A site built largely from β-strands poses an awkward chemical problem, because its backbone is mostly occupied with its own hydrogen bonds and its exposed side chains mix charged, polar and apolar groups. A binder must fit this patchwork while making up for the water it displaces. The target here is an SRPBCC domain-containing protein from a Euryarchaeota archaeon, and the binder is a 64-residue minibinder with two helices. All structures and binding effects are model predictions, and experiments might show something different.

The target sequence is: MAKPAPPHAVVLGDARITIDAIPAQVFEALTNQERLVEWWGDDVRVDAQIGGVYEATLPNRRLEATITTIEGPRKLSFAWPLAKDDRSVVTTVAYGLYPKGPQTAVHVTHHSPEAVAGDWGTMWQQTLELLKSYLETPQPASDG

The starting binder is: NSKEYKIAELGKEKKRYVRDHAKLLERLRKAKSKEEKEKIIKEIIEYHAKFMEHFGKLLKQLEQ

The two are predicted to dock like this:
Amino acid sequence: MAKPAPPHAVVLGDARITIDAIPAQVFEALTNQERLVEWWGDDVRVDAQIGGVYEATLPNRRLEATITTIEGPRKLSFAWPLAKDDRSVVTTVAYGLYPKGPQTAVHVTHHSPEAVAGDWGTMWQQTLELLKSYLETPQPASDG
Amino acid sequence: NSKEYKIAELGKEKKRYVRDHAKLLERLRKAKSKEEKEKIIKEIIEYHAKFMEHFGKLLKQLEQ
């Protein structure tokens, strides 16, 4: 079987941020269900393996996706079907984590084979800002 | 009665999806080659997309 046809990469979102935390800490916040519910959304379900679910209720939508890459502490990606009319369009979200001394550069991209209406760039930028705020907020109990 | 029946149908479809997804995950765990794993991952993604499509249509019918 030939590889899938190359996606016609419509960029729904492309956001970057630098966080004062090491990549392992960032990765845990992105992949641990108990962490995700503290900063990202409600009713979080994460099965942290390829093929597992990655789900959360966000202010304006429910994200329900399938993990396609999970390589700690650097990579997390998932396939997120989005509704367009009466169809589902399978889109791809990819996080890359890059060490920068004591900090991490976080890059998230959201690609689609076709245009899907939404303010996706804003959503991903806000997601990264929430992640940064969560990880950079002093949490003295975390050593226990 | 009709609304109750449709709500029950939604529940059945979700249970079926959860069960089938678990079976696909088990097949993925047992797969031996990279090629086989990639096929099963594609099946998981496609089944999820089809489920979301079908579930969305059922939800629209309930909402009228």

Each step mutates the baseline, the best design so far, and is compared with it. Mutations always refer to the binder.

The first step, L25D, has this effect: it sharply lowers predicted affinity. The binder's Leu25, in helix 1, lies against target Gly51, whereas the aspartate variant yields no reliable bound structure. Glycine has no side chain to pair with a charge, so a carboxylate here probably loses water without compensation.

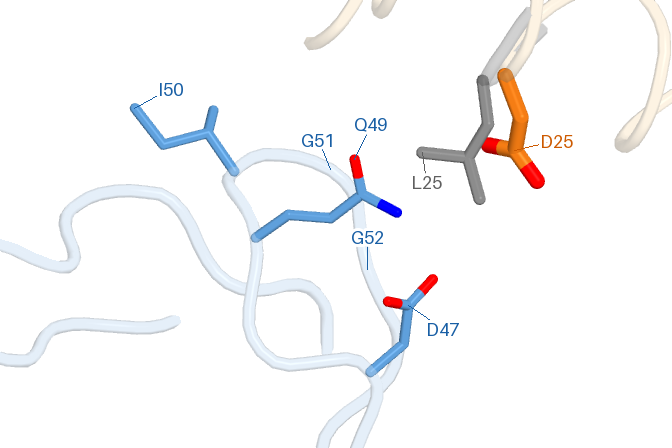
L25D is laid onto the earlier pose near target Ile50 and Gly51, with the old side chain gray, the new one orange and target residues blue. The close-ups each come from a single predicted structure, whose polar contacts are dashed; the description keeps to bonds found in a majority of the models.

V18E is expected to raise affinity for the target. The binder's Val18, in helix 1, has no persistent partner, while Glu18 just reaches target Arg45. Attraction between opposite charges is a plausible cause, although the contact is marginal. V18E enters the baseline.

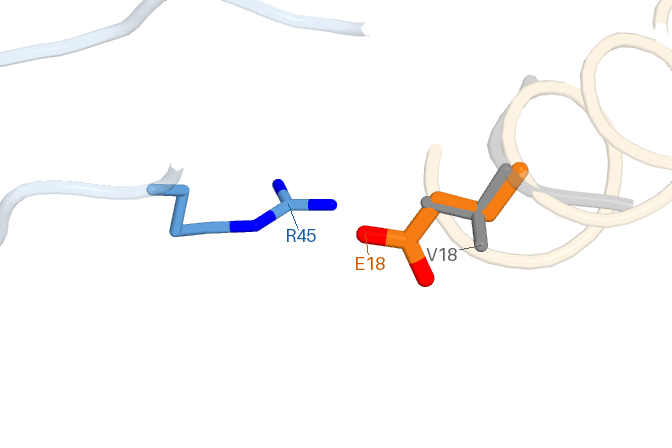
V18E is shown with target Arg45.

H48N leaves the binder's predicted hold much looser than the baseline's. His48, in helix 2, rests against target Glu64, Ala65 and Pro81. Asparagine keeps the proline contact and hydrogen-bonds to the Glu64 backbone, but loses the other packing. Elsewhere, binder Glu18 forms a salt bridge with target Arg45, and binder Leu25 and Met52 meet target Gly52 and Pro81, respectively. These gains apparently cannot replace the ring's fit.

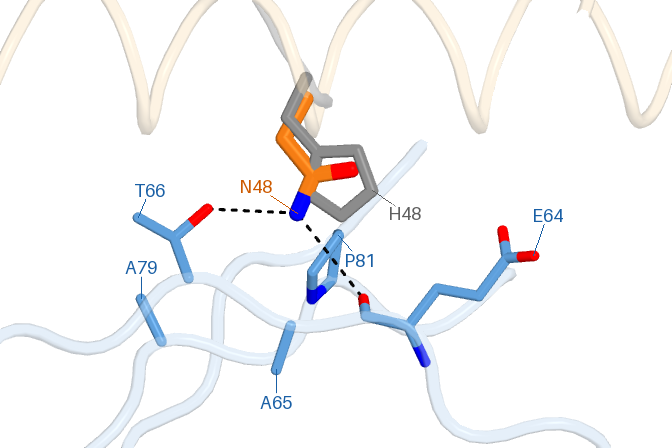
H48N is shown with target Glu64, Ala65 and Pro81.

E53Q merits a look because it impairs predicted binding. The binder's Glu53, in helix 2, lies against target Arg87 and Ser88 and hydrogen-bonds to the serine's backbone. Glutamine retains that bond and the arginine contact but loses the packing against Ser88. Removing a negative charge beside an arginine may add to the cost.

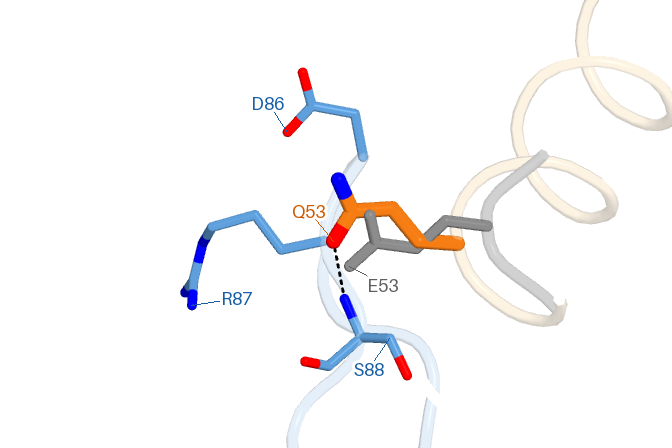
E53Q is shown with target Asp86, Arg87 and Ser88.

The binder bearing I41L is predicted to stick to the target better than the baseline. Ile41, in helix 2, contacts target Ile50, and leucine keeps this partner while also reaching Thr68. Moving the branch one carbon outward seems to improve the fit without sacrificing apolar character. The baseline now carries V18E+I41L.

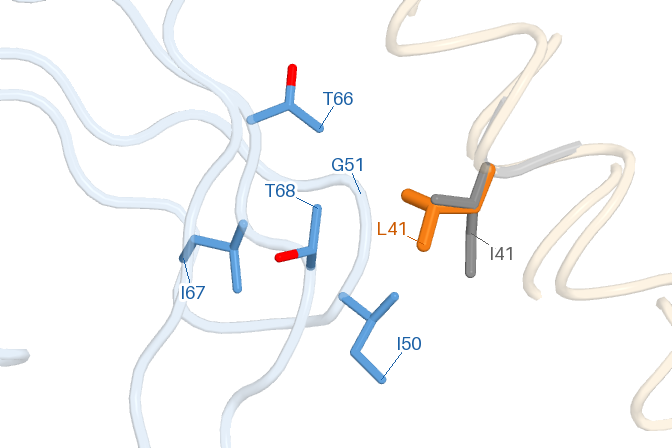
I41L is shown with target Ile50 and Thr68.

The effect of L25N+A49I+E53P is a steep fall in predicted affinity. In the baseline, binder Leu25 covers target Gly51, the backbone of binder Ala49 hydrogen-bonds to target Ser88, and binder Glu53 meets target Arg87 and Ser88. The variant cannot be placed with confidence. Added polarity at 25, crowding at 49 and a helix-disrupting proline at 53 could each contribute.

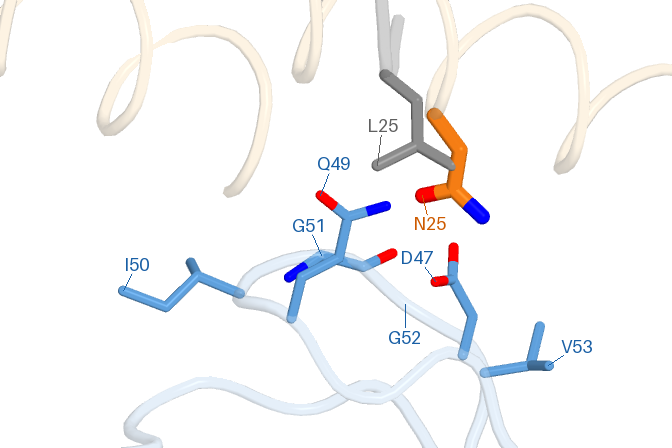
L25N is shown with target Ile50, Gly51 and Gly52.

I44M+H48Y+E53Q is expected to lower affinity greatly. In helix 2, Ile44 only grazes target Gly51 and Thr66, whereas methionine settles against Gly51. Binder Tyr48 keeps target Glu64 and Ala65 and hydrogen-bonds to Glu55, but loses Pro81. Binder Gln53 retains only faint contact around target Arg87, and binder Ala49 exchanges its bond to target Ser88 for packing against Pro81. E53Q is unfavorable alone, but the shares of this larger loss cannot be assigned.

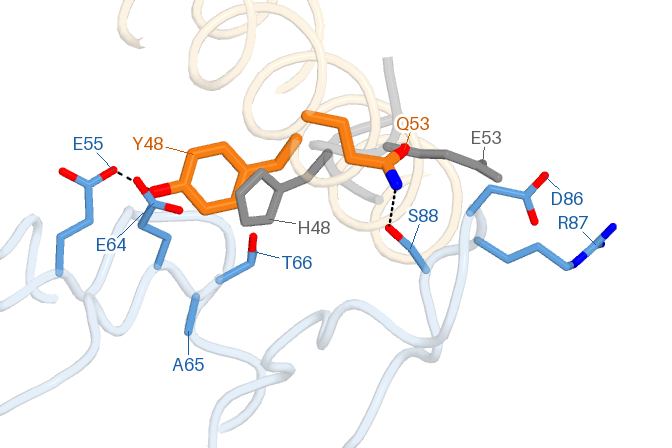
H48Y and E53Q are shown with target Glu55, Glu64, Arg87 and Ser88.

H48R leaves the modelled hold looser than the baseline's. Arginine gives up histidine's packing for a salt bridge to target Glu55 and hydrogen bonds to Thr66 and the Ala65 backbone. Binder Ala49 and Met52 also gain contact with target Pro81, and the methionine with target Leu82. The new polar bonds may not repay the lost packing and the ordering of a flexible side chain.

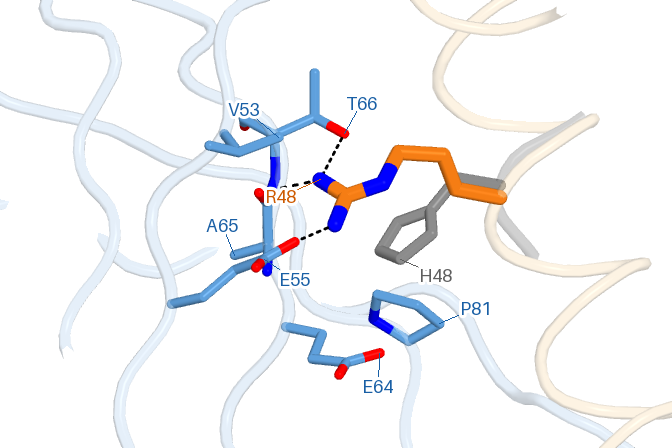
H48R is shown with target Glu55, Ala65 and Thr66.

I44L deserves attention because it severely impairs computed binding. The binder's Ile44 merely brushes target Gly51 and Thr66, yet its isomer leaves no dependable complex. Such slight contacts do not explain the loss, though the shape of isoleucine might matter for seating the helices.

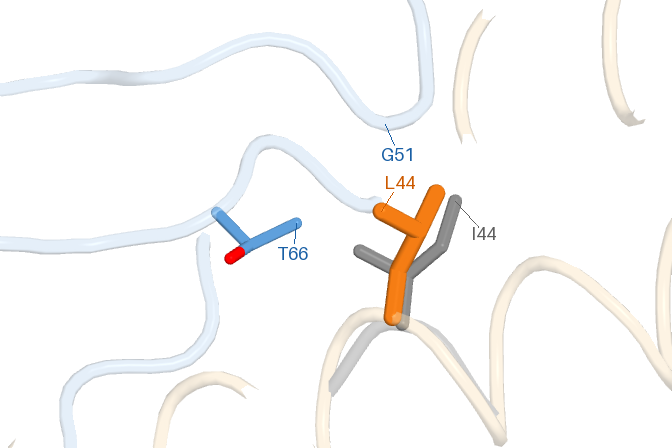
I44L is shown with target Gly51 and Thr66.

The binder bearing F51Y is predicted to stick about as well as the baseline. Neither ring at this helix 2 position makes lasting contact with the target, so the added hydroxyl presumably has nothing to engage there. The mutation is not carried forward.

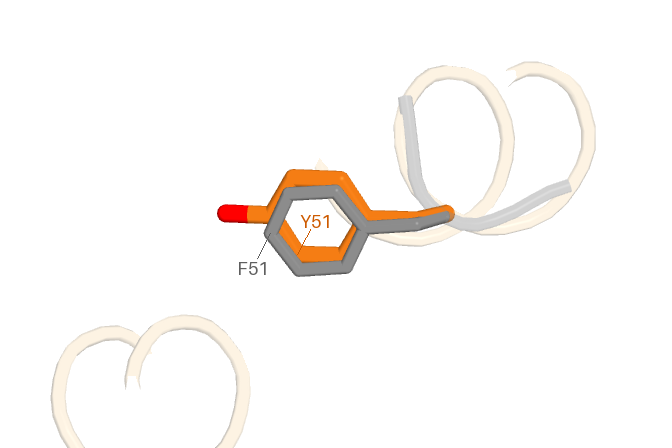
F51Y is shown with no target residue close enough to draw.

L25T+I45T+A49S acts on the binder by greatly lowering its predicted affinity. In the baseline, Ile45 of helix 2 nestles among target Thr66, Ala79 and Val90, while binder Leu25 and Ala49 engage target Gly51 and Ser88, respectively. No trustworthy bound arrangement emerges for the variant. The threonines offer less apolar surface, and all three new residues favor helices less, so several causes are possible.

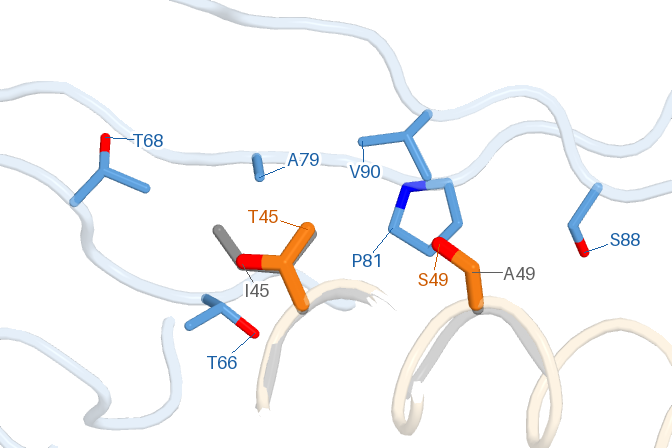
I45T and A49S are laid onto the earlier pose near target Thr66, Ala79, Ser88 and Val90.

H21I+L25T+H48Y is expected to weaken affinity drastically. The binder's His21, in helix 1, hydrogen-bonds to the backbone of target Gly51, which an isoleucine side chain cannot do. The same step shortens the leucine covering that glycine and enlarges the ring facing target Glu64, Ala65 and Pro81. The variant's placement is uncertain, and no single mutation can be blamed.

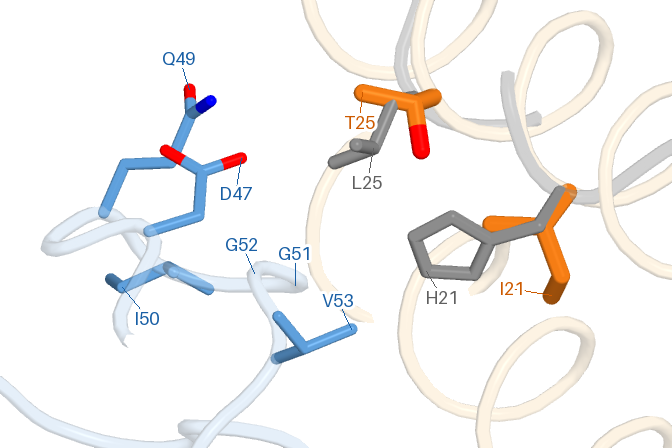
L25T and H21I are laid onto the earlier pose near target Ile50, Gly51 and Gly52.

I44E+K57I+K60R leaves the predicted hold far looser than the baseline's. Binder Ile44 originally skims target Gly51 and Thr66. Farther along helix 2, Lys57 lies against target Asp86 and Lys60 lightly touches it. The variant has no convincing binding geometry. Placing a carboxylate near the glycine and removing a positive charge near the aspartate are both plausible costs, while K60R at least conserves charge.

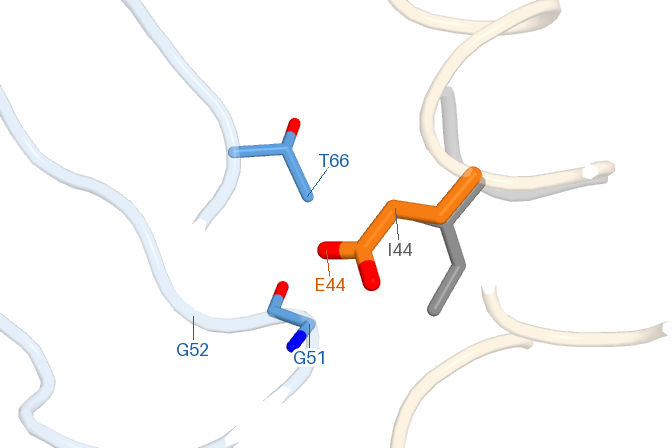
I44E is laid onto the earlier pose near target Gly51, Gly52 and Thr66.

L25K+R29F+A49F is worth examining because it strongly impairs predicted binding. Binder Arg29, in helix 1, makes only glancing contact with target Gln49, while binder Leu25 and Ala49 sit directly against target Gly51 and Ser88. With no reliable structure for the variant, one can only infer that a charge at 25 or a bulky ring at 49 obstructs this close approach.

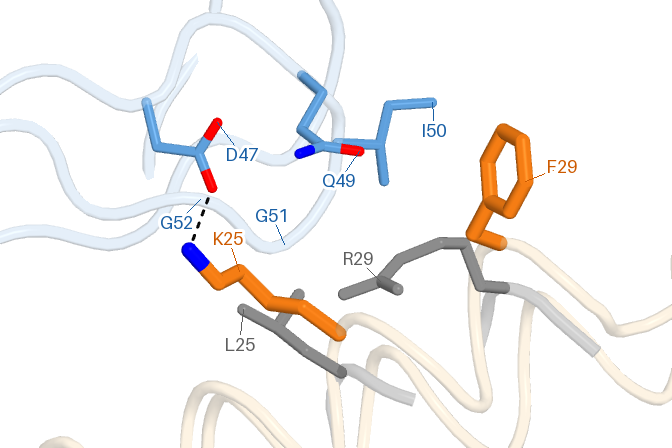
L25K and R29F are shown with target Gln49, Ile50 and Gly51.

The binder bearing L28H+I45Y+M52L is expected to stick far worse than the baseline. Leu28, in helix 1, normally meets target Ile50. In helix 2, Ile45 occupies the patch around target Ala79 and Val90, and Met52 grazes target Glu64, Pro81 and Ser88. The variant finds no well-defined position, perhaps because histidine is too polar for its apolar partner or tyrosine too large for the patch.

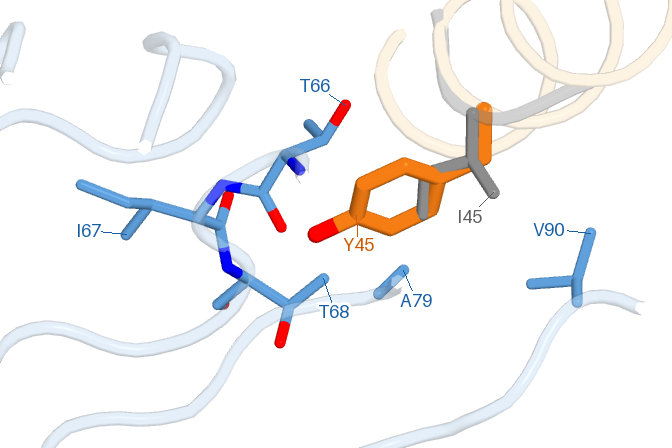
I45Y is laid onto the earlier pose near target Thr66, Ala79 and Val90.

Applied to a baseline that now includes Leu41, H48N lowers predicted affinity, plainly but less severely than before. Of histidine's partners, target Glu64, Ala65 and Pro81, asparagine keeps only the proline. Binder Glu18 again gains a salt bridge to target Arg45, which again seems insufficient to offset the lost packing.

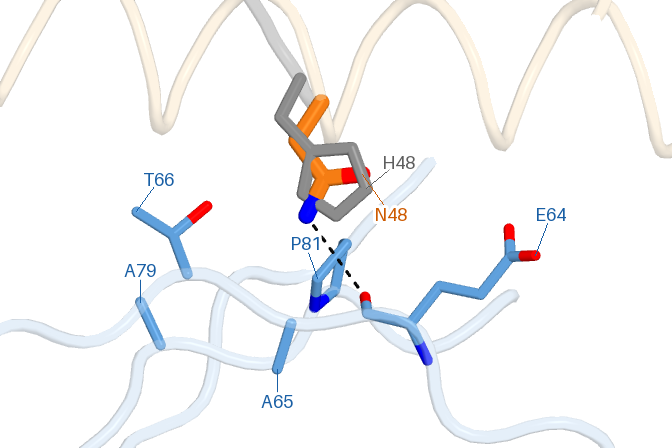
H48N is shown with target Glu64, Ala65, Thr66 and Pro81.

E13D+K42Q+F55R is expected to raise affinity for the target. Binder positions 13, in helix 1, and 42, in helix 2, have no stable target contact before or after. Phe55, in helix 2, also has none, but Arg55 forms a salt bridge with target Glu64, and binder Ala49 gains packing against target Pro81. The bridge is a natural explanation, although no variant isolates it. All three mutations join the baseline.

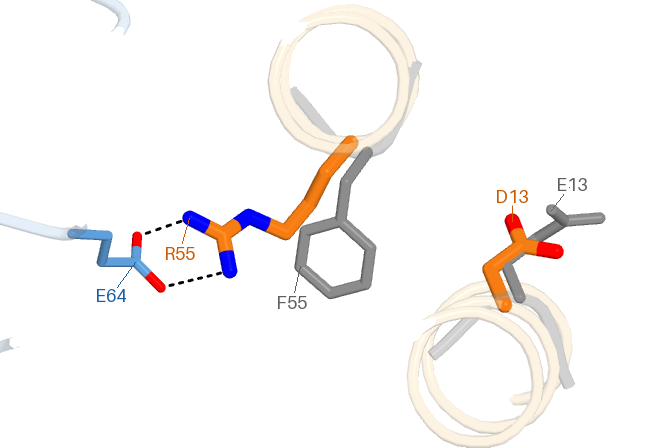
F55R and E13D are shown with target Glu64.

H48R, made on this new baseline, leaves the predicted hold about as it was. Arginine again bridges to target Glu55 and hydrogen-bonds to Thr66 and the Ala65 backbone, but now also preserves histidine's packing against Glu64, Ala65 and Pro81. Binder Glu53 loses contact with target Asp86. The retained packing may explain why the earlier penalty disappears, but without a gain the baseline keeps His48.

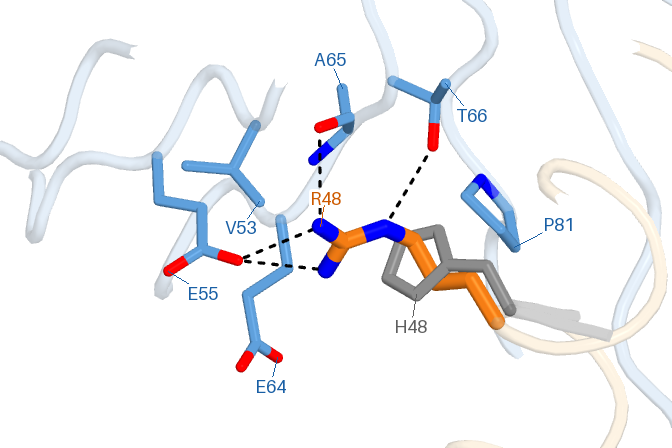
H48R is shown with target Glu55, Glu64, Ala65, Thr66 and Pro81.

The best design overall is therefore E13D+V18E+I41L+K42Q+F55R. It is predicted to bind far better than the starting binder, and its interface is modelled with confidence.

Its sequence is: NSKEYKIAELGKDKKRYERDHAKLLERLRKAKSKEEKEKILQEIIEYHAKFMEHRGKLLKQLEQ

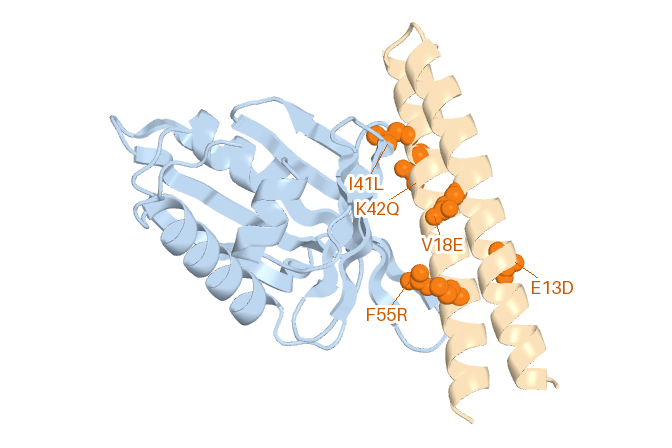
The final complex is shown with the target pale blue, the binder pale orange and the side chains that differ from the start as orange spheres.

The predictions favor a closely fitted, largely aliphatic center. Binder Leu25 covers target Gly51, whose backbone hydrogen-bonds to binder His21. Binder Leu28 and Leu41 meet target Ile50, and binder Ile45 spans target Thr66, Thr68, Ala79 and Val90. Shape matters even between isomers, with leucine preferred at binder position 41 and isoleucine at 44. Position 48 appears to need a side chain that lies across target Glu64, Ala65 and Pro81, as histidine does and arginine can in one background. A small residue seems suited to position 49, whose backbone bonds to target Ser88, although the evidence for positions 21, 28, 45 and 49 comes only from contacts and combined mutations.

Around this center, the predictions favor complementary charges: binder Glu18 and Glu53 toward target Arg45 and Arg87, binder Arg55 against target Glu64, and binder Lys57 and Lys60 beside target Asp86. They disfavor a charge at binder position 25, a neutral amide at 53, and trading away packing at 48 for polar bonds. Less directly, they argue against bulk at 49, polar or oversized residues at 45, and proline within the second helix.